The target is the DNA sulfur modification protein DndE from Exiguobacterium.

Target sequence: MNYRLKLTEQTHLYFKEIANSTHITPNILARFAVGISLKNEKTPSSVKGQPISNFEINRATLTGEHDEMFKMMILQHAKRHIEEERYFPDYFNAHITRGAEELYQMFQFSRSTNQFLRELLALQEG

Starting antibody Fv, numbered sequentially along each chain: VH: QITLKESGPTLVKPTQTLTLTCTFSGFSLSTSIMSVSWIRQPPGKALEWLALIMYTGKKVNNPSLKSRLTVTKDTSKNQVVLTMTNMDPVDTATYYCARQKGTKGFDYWGQGTLVTVSS VL: DIQMTQSPSSLSTSVGDRVTITCRASQGVLYFVAWYQQKPGKAPKLLIYEASNLASGVASRFSGSGSGTDFTFTISSLQPEDVATYFCQQNKKPPVTFGQGTKLEIK

The two are predicted to dock like this:
């Protein structure tokens, strides 16, 4: 079983810039990225073949107290059986990677950290 | 094959409201995480970015045009719509829609539509 | 707003020559610069994104470099079909802004 996830190089760069500006940690940013990605009904593309960074997050840090919630949401989104070894890190990382592009653009076009946070919370309600 | 096509009036009188529609083929606004911008180019002049709508529905207008612009998205029709109020002859330009993924530039553009604003 | 200042405004050179166009941002934009080619009556075509990455289907004679505020676009060996206007663009910070363009002609 693999309980570690390495961000793609591009996702790591996005998260580093956001974290440096807002002090929101990469594990929290990853959770928001998954939330954005789940709003898209299509299965995200695999990250295999993309450059992978050296930035690694263990599963406990990534999901915190909500590990089973993320698992249920991602498996229900897939609408088919997914092997545990494929669910994490592969499917999880595909969702992070897809959502990170939108998360970063939201960050770029936000006037302040407070506006960015309000917009992220609004996505969770909707 | 991905294509974008602008449609709408080519002649508008001063003070009228312009409505332009961008119709997408070859990809879906509901299943592709990317943003769509409206960009204009007055004859012989530089490109000017007008507005953007993100996958999540976040909208951003160029502050130089502030409340004149409204951008909306209709994912069921695969369309993005620009509305621009109080048109003036200085707004005469070719209007483009274009898409981008994150910070990777505008990889697909429509052919553009010339909008002339005159009496 | 971040101003993008291009140089030169026009350039006339010979087939086979190396062409260099520069773009300066009024504030740091890291690597978030793109370069476009535009021919008369046509939409811009993306050539380079994120300062140095060649867009899909673009000839290898086109290249870009730079970071921060100073960016360079290069055509290693000018071809007749490269006659066009070239624009830089930043998308680090809104509003998205474009350079004024460089008109490239053949002597």

All structures and outcomes described here were computed, and none was measured.

The first candidate combined heavy methionine 54 to tryptophan with light tyrosine 31 to leucine. The methionine, in CDR-H2, lay against target Gln105, Met106 and Phe109, while the tyrosine, in CDR-L1, grazed target Gln10 and Leu13. The pair ranked far worse than the start, which remained the current lead. The complex could not be modelled reliably, so no contacts explained the loss.

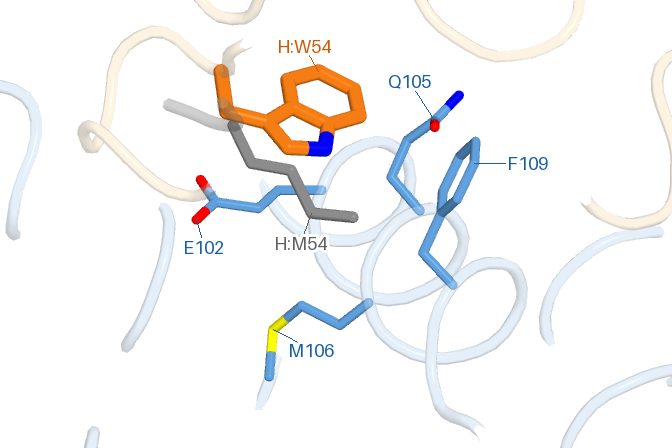
Heavy methionine 54 to tryptophan, with the old side chain gray, the new one orange, and target Glu102, Gln105, Met106 and Phe109 blue. Only one of the repeated predictions is pictured each time, with dashes for its possible hydrogen bonds; the text goes by what most predictions agree on, which may be fewer bonds.

Light tyrosine 31 to leucine was next paired with light phenylalanine 32 to leucine, replacing a ring that rested on target Tyr104. Predicted binding was much stronger, and both mutations entered the current lead. Light Leu31 only brushed target Leu13, but light Leu32 reached target Tyr14 as well as Tyr104. The smaller side chains may have seated the loop better against these helices, although neither mutation was tested alone.

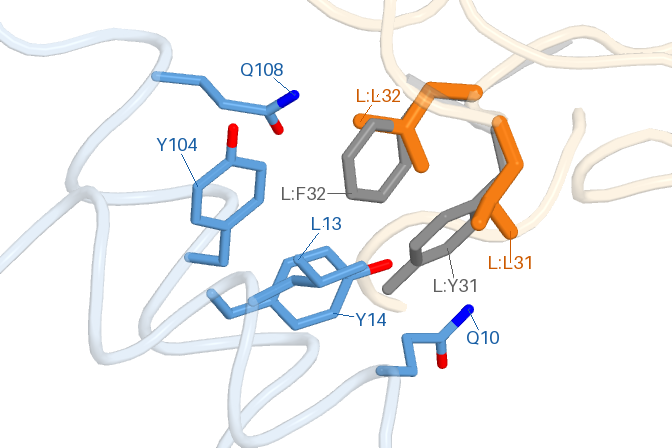
Light tyrosine 31 and phenylalanine 32 to leucine near target Leu13, Tyr14 and Tyr104, with the old binder overlaid on the new pose.

Heavy lysine 58 to aspartate came with light valine 96 to threonine. The CDR-H2 lysine formed a salt bridge with target Glu119 and both touched target Phe109 and hydrogen-bonded to its backbone; the CDR-L3 valine skimmed the same phenylalanine. The modelled interaction got much weaker. Heavy Asp58 put a negative charge beside Glu119, a plausible source of repulsion, and light Thr96 made no lasting contact.

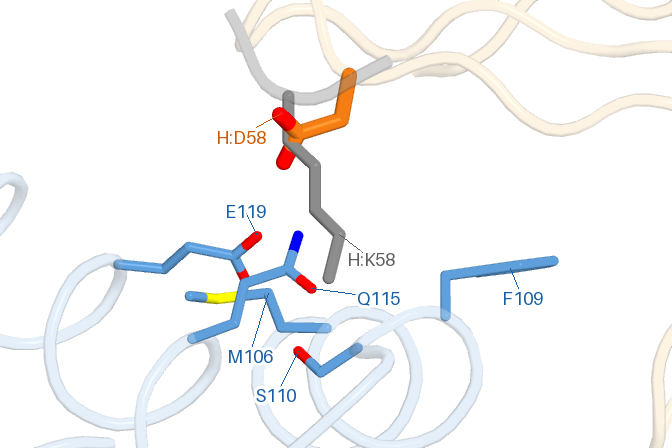
Heavy lysine 58 to aspartate near target Phe109 and Glu119.

Another candidate joined heavy lysine 58 to histidine with heavy isoleucine 33 to glutamate, in CDR-H1, where the isoleucine touched target Lys39, Asn40 and Glu102. This was predicted to be severely damaging. Heavy His58 kept hold of target Phe109 but not Glu119, heavy Glu33 sat against target Glu101 and Glu102, and heavy Lys104 lost its salt bridge to Glu101. Repulsion and lost charge pairing probably both contributed.

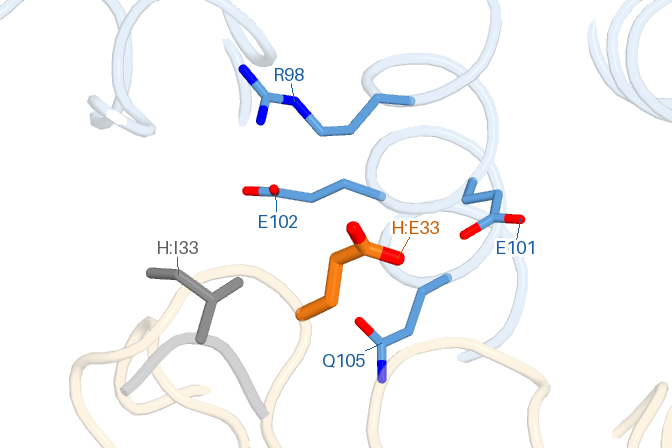
Heavy isoleucine 33 to glutamate near target Glu101 and Glu102, with the old binder overlaid on the new pose.

Heavy methionine 54 to tryptophan was then made alone in the current lead, where the methionine contacted target Gln105 and Phe109. It ranked far worse. No dependable structure emerged to show why this background did not accept the larger ring.

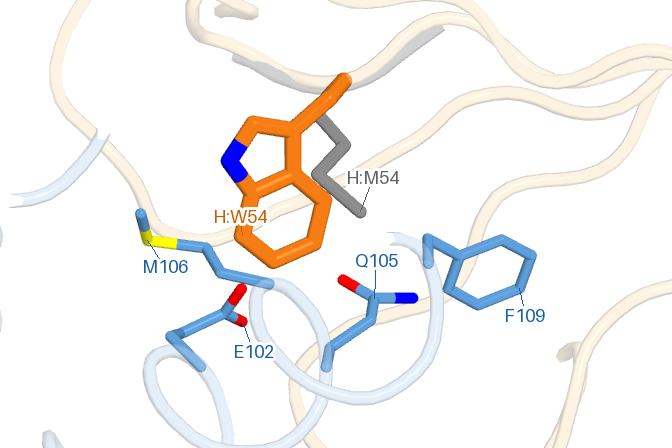
Heavy methionine 54 to tryptophan near target Gln105, Met106 and Phe109, with the variant overlaid on the earlier pose.

Heavy threonine 103 to methionine, in CDR-H3, was combined with light valine 96 to tryptophan. The threonine hydrogen-bonded to target Tyr14 and also touched Glu101 and Tyr104, whereas the valine scarcely reached target Phe109. The combination was predicted to be advantageous and became the current lead. Heavy Met103 extended its packing to target Gln105 and Gln108, light Trp96 settled against Phe109, and light Lys92 replaced light Leu32 against Tyr104. Fuller coverage of the target helix probably helped, but the credit could not be divided.

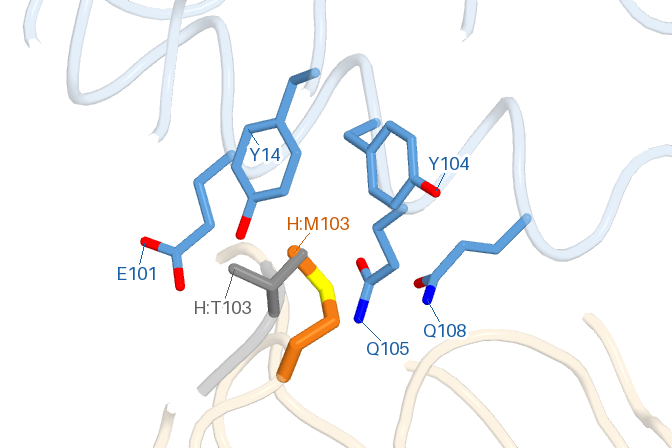
Heavy threonine 103 to methionine among target Tyr14, Glu101, Tyr104, Gln105 and Gln108.

Heavy methionine 103 to asparagine exchanged that broad packing residue for a short amide. The mutation was predicted to be tolerated, leaving the current lead unchanged. Heavy Asn103 hydrogen-bonded to target Tyr14 and Gln108, suggesting that polar bonds could stand in for packing at this partly polar site.

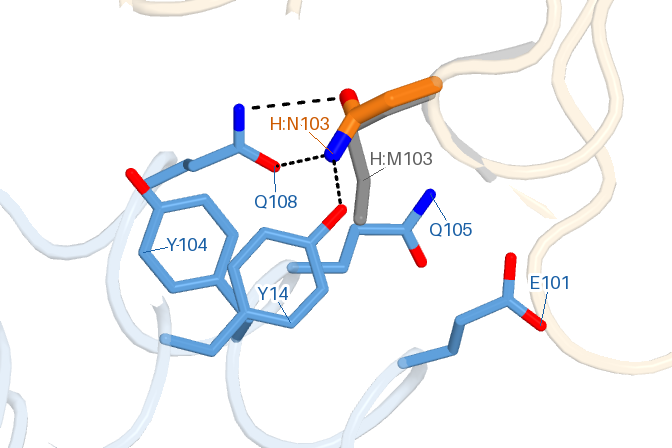
Heavy methionine 103 to asparagine near target Tyr14 and Gln108.

Heavy isoleucine 33 to serine accompanied light leucine 30 to glutamate. By now the isoleucine lay against target Glu101, Glu102 and Gln105, and the CDR-L1 leucine against target Tyr14. Predicted binding was much weaker. Heavy Ser33 hydrogen-bonded to Glu101, but heavy Lys104 lost its salt bridge there, and light Glu30 approached the like-charged target Glu17. Either disturbance could have been responsible.

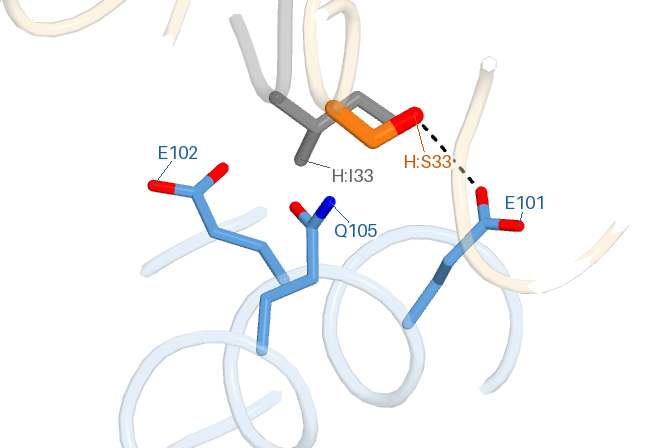
Heavy isoleucine 33 to serine near target Glu101, Glu102 and Gln105.

The next candidate carried heavy tyrosine 55 to proline and light leucine 31 to valine. The CDR-H2 tyrosine leaned on target Glu102 and hydrogen-bonded to it, and the leucine touched target Leu13. Together they were predicted to be very harmful. No trustworthy binding geometry was obtained; proline, which lacks a backbone hydrogen-bond donor and restricts loop shape, was one possible cause.

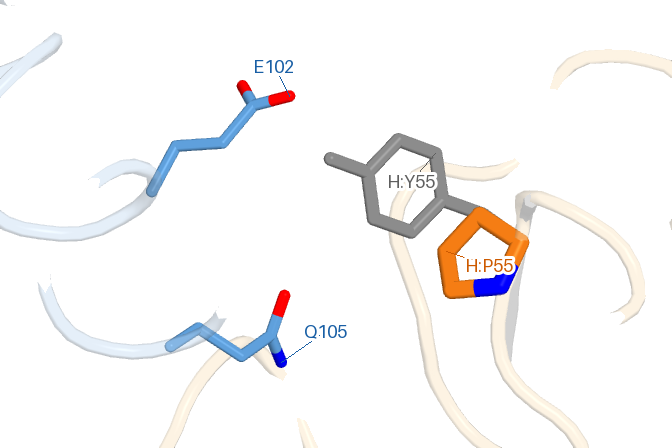
Heavy tyrosine 55 to proline near target Glu102 and Gln105, with the variant overlaid on the earlier pose.

Light leucine 30 to methionine lengthened a side chain that rested on target Tyr14. It ranked about level with the current lead and was not kept. Light Met30 additionally reached target Leu13 and Tyr104, but light Lys92 left Tyr104, so the packing may simply have been redistributed.

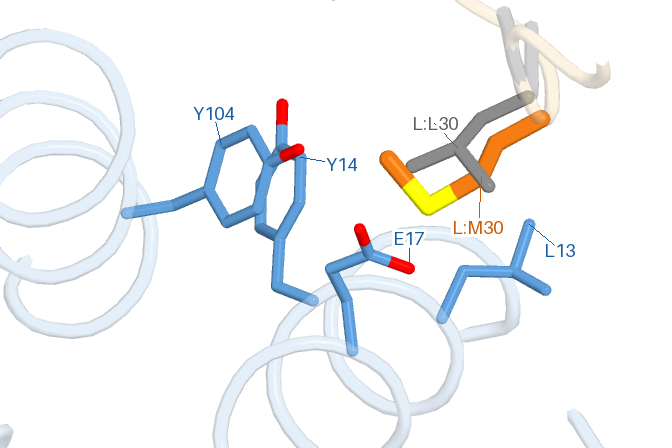
Light leucine 30 to methionine near target Leu13, Tyr14 and Tyr104.

Heavy lysine 58 to glutamate and heavy methionine 103 to threonine altered, respectively, the residue bonded to the backbone of target Phe109 and the one spanning target Tyr14 and the helix around Tyr104. The modelled interaction got weaker. Heavy Glu58 hardly met Phe109, while heavy Thr103 bonded to Tyr14 and packed only against Tyr104. Thinner contact at either site could account for the decline.

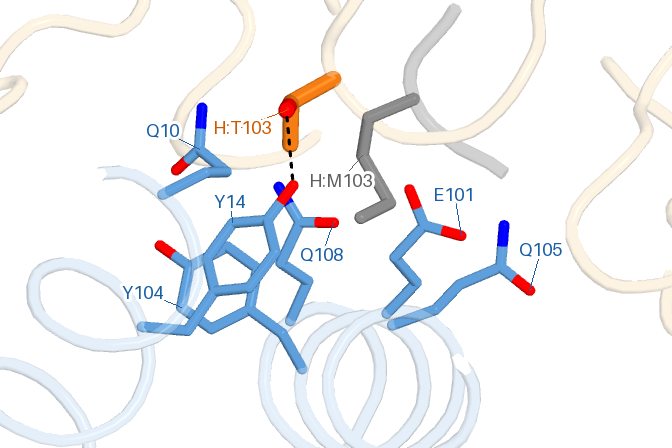
Heavy methionine 103 to threonine near target Tyr14 and Tyr104.

Heavy glycine 102 to phenylalanine was tried with light leucine 32 to aspartate. The CDR-H3 glycine lightly touched target Glu101 and Gln105, and the leucine sat against target Tyr14. This candidate ranked far worse. Without a reliable model of the complex, crowding by the new ring and the cost of a charge in a hydrophobic contact remained conjectures.

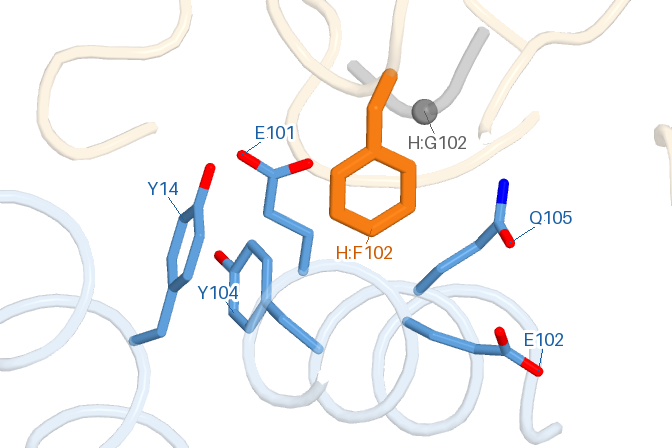
Heavy glycine 102 to phenylalanine near target Glu101 and Gln105.

Heavy methionine 54 to glutamine and heavy methionine 103 to aspartate replaced two side chains that shared target Gln105, the former also touching target Phe109 and the latter Tyr14, Glu101, Tyr104 and Gln108. Predicted binding was weaker. Heavy Gln54 kept Phe109 and hydrogen-bonded to Gln105, and heavy Asp103 bonded to Tyr14, Gln105 and Gln108. These bonds perhaps failed to repay the cost of stripping water from the new groups, one of them charged.

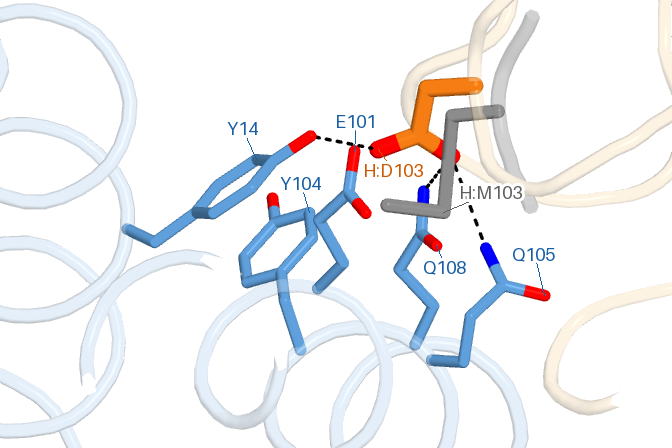
Heavy methionine 103 to aspartate near target Tyr14, Gln105 and Gln108.

In CDR-H1, heavy serine 32 to threonine was paired with heavy isoleucine 33 to leucine. The serine hydrogen-bonded to target Glu102, and the isoleucine contacted target Glu101, Glu102 and Gln105. The mutations were predicted to be harmless but were not carried forward. Heavy Thr32 lost the hydrogen bond and heavy Leu33 a backbone bond to Gln105, yet the leucine preserved the packing, which apparently sufficed.

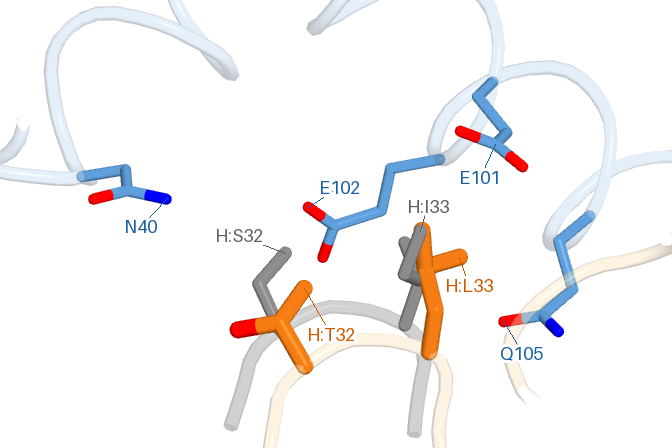
Heavy serine 32 to threonine and isoleucine 33 to leucine near target Glu101, Glu102 and Gln105.

Light asparagine 91 to glycine removed the side chain of a CDR-L3 residue whose backbone hydrogen-bonded to target Gln108. Predicted binding was essentially unchanged, and the current lead stood. Glycine made the same bond, which probably explained why the side chain was dispensable.

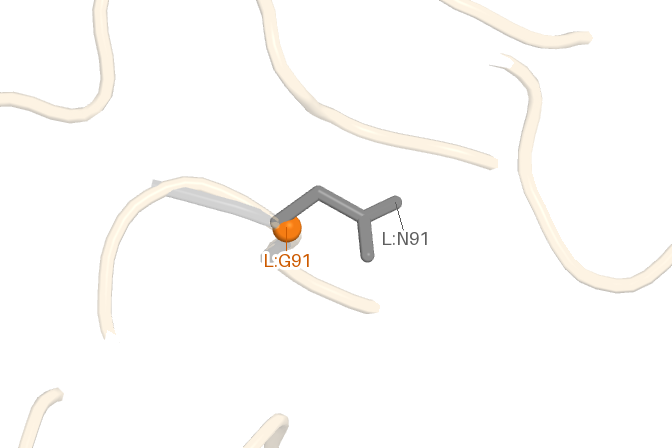
Light asparagine 91 to glycine, with no target residue near enough to be drawn.

Heavy methionine 54 to tryptophan was tried again, now alongside heavy Met103 and light Trp96, with the old side chain still against target Gln105 and Phe109. The modelled interaction got stronger, and this candidate became the current lead. Heavy Trp54 covered target Glu102, Gln105, Met106 and Phe109 and hydrogen-bonded to Gln105, which also traded a backbone bond with heavy Ile33 for one with heavy Gly102. Since the same mutation had ranked far worse before heavy Met103 and light Trp96 arrived, one or both presumably supported a pose that could accommodate the ring.

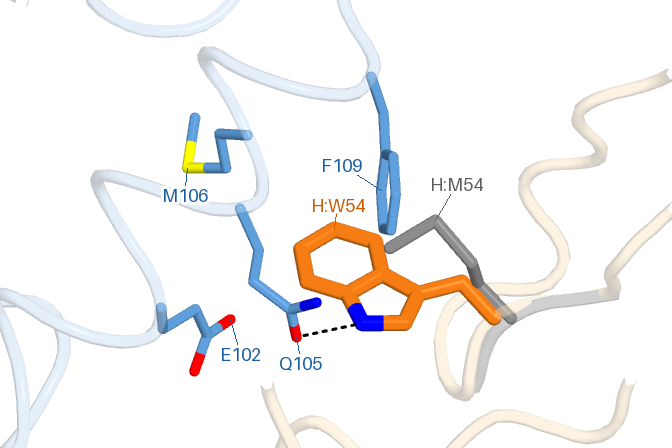
Heavy methionine 54 to tryptophan near target Glu102, Gln105, Met106 and Phe109.

This candidate was the best overall, carrying heavy Trp54 and Met103 with light Leu31, Leu32 and Trp96. It ranked far better than the start, and its interface was modelled with confidence.

Final sequence: VH: QITLKESGPTLVKPTQTLTLTCTFSGFSLSTSIMSVSWIRQPPGKALEWLALIWYTGKKVNNPSLKSRLTVTKDTSKNQVVLTMTNMDPVDTATYYCARQKGMKGFDYWGQGTLVTVSS VL: DIQMTQSPSSLSTSVGDRVTITCRASQGVLLLVAWYQQKPGKAPKLLIYEASNLASGVASRFSGSGSGTDFTFTISSLQPEDVATYFCQQNKKPPWTFGQGTKLEIK

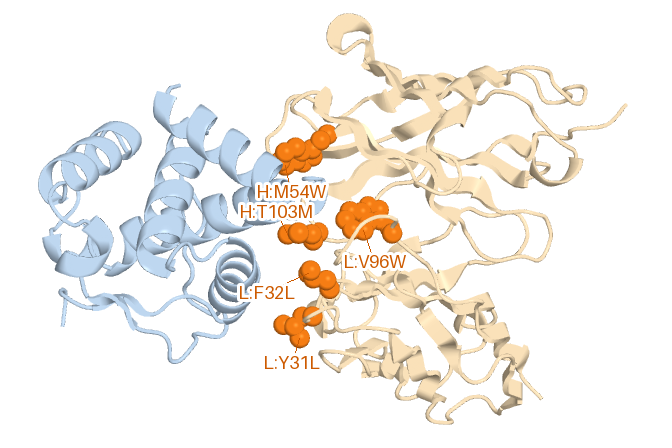
The whole final complex, with the target pale blue, the binder pale orange and the side chains that differ from the start as orange spheres.

Taken together, the predictions favored a binder that covered the target helix from Glu101 to Phe109. Target Phe109 was best surrounded by hydrophobic side chains: heavy Leu52, Trp54 and Val60 with light Pro94 and Trp96, though heavy Trp54 helped only once heavy Met103 and light Trp96 were present. Leucines at light 31 and 32 together suited target Leu13 and Tyr14. Heavy 103 accepted methionine or asparagine, heavy 33 isoleucine or leucine, and light 30 leucine or methionine, while light 91 needed only its backbone.

Around this core, the preferred design met target Glu119, Glu101 and Glu17 with heavy Lys58, heavy Lys104 and light Lys92, respectively, and target Glu102 with heavy Tyr55. The predictions disfavored new acidic residues at heavy 33, 58 and 103 and light 30 and 32, as well as proline at heavy 55 and phenylalanine at heavy 102, although each was seen only in company with a second mutation.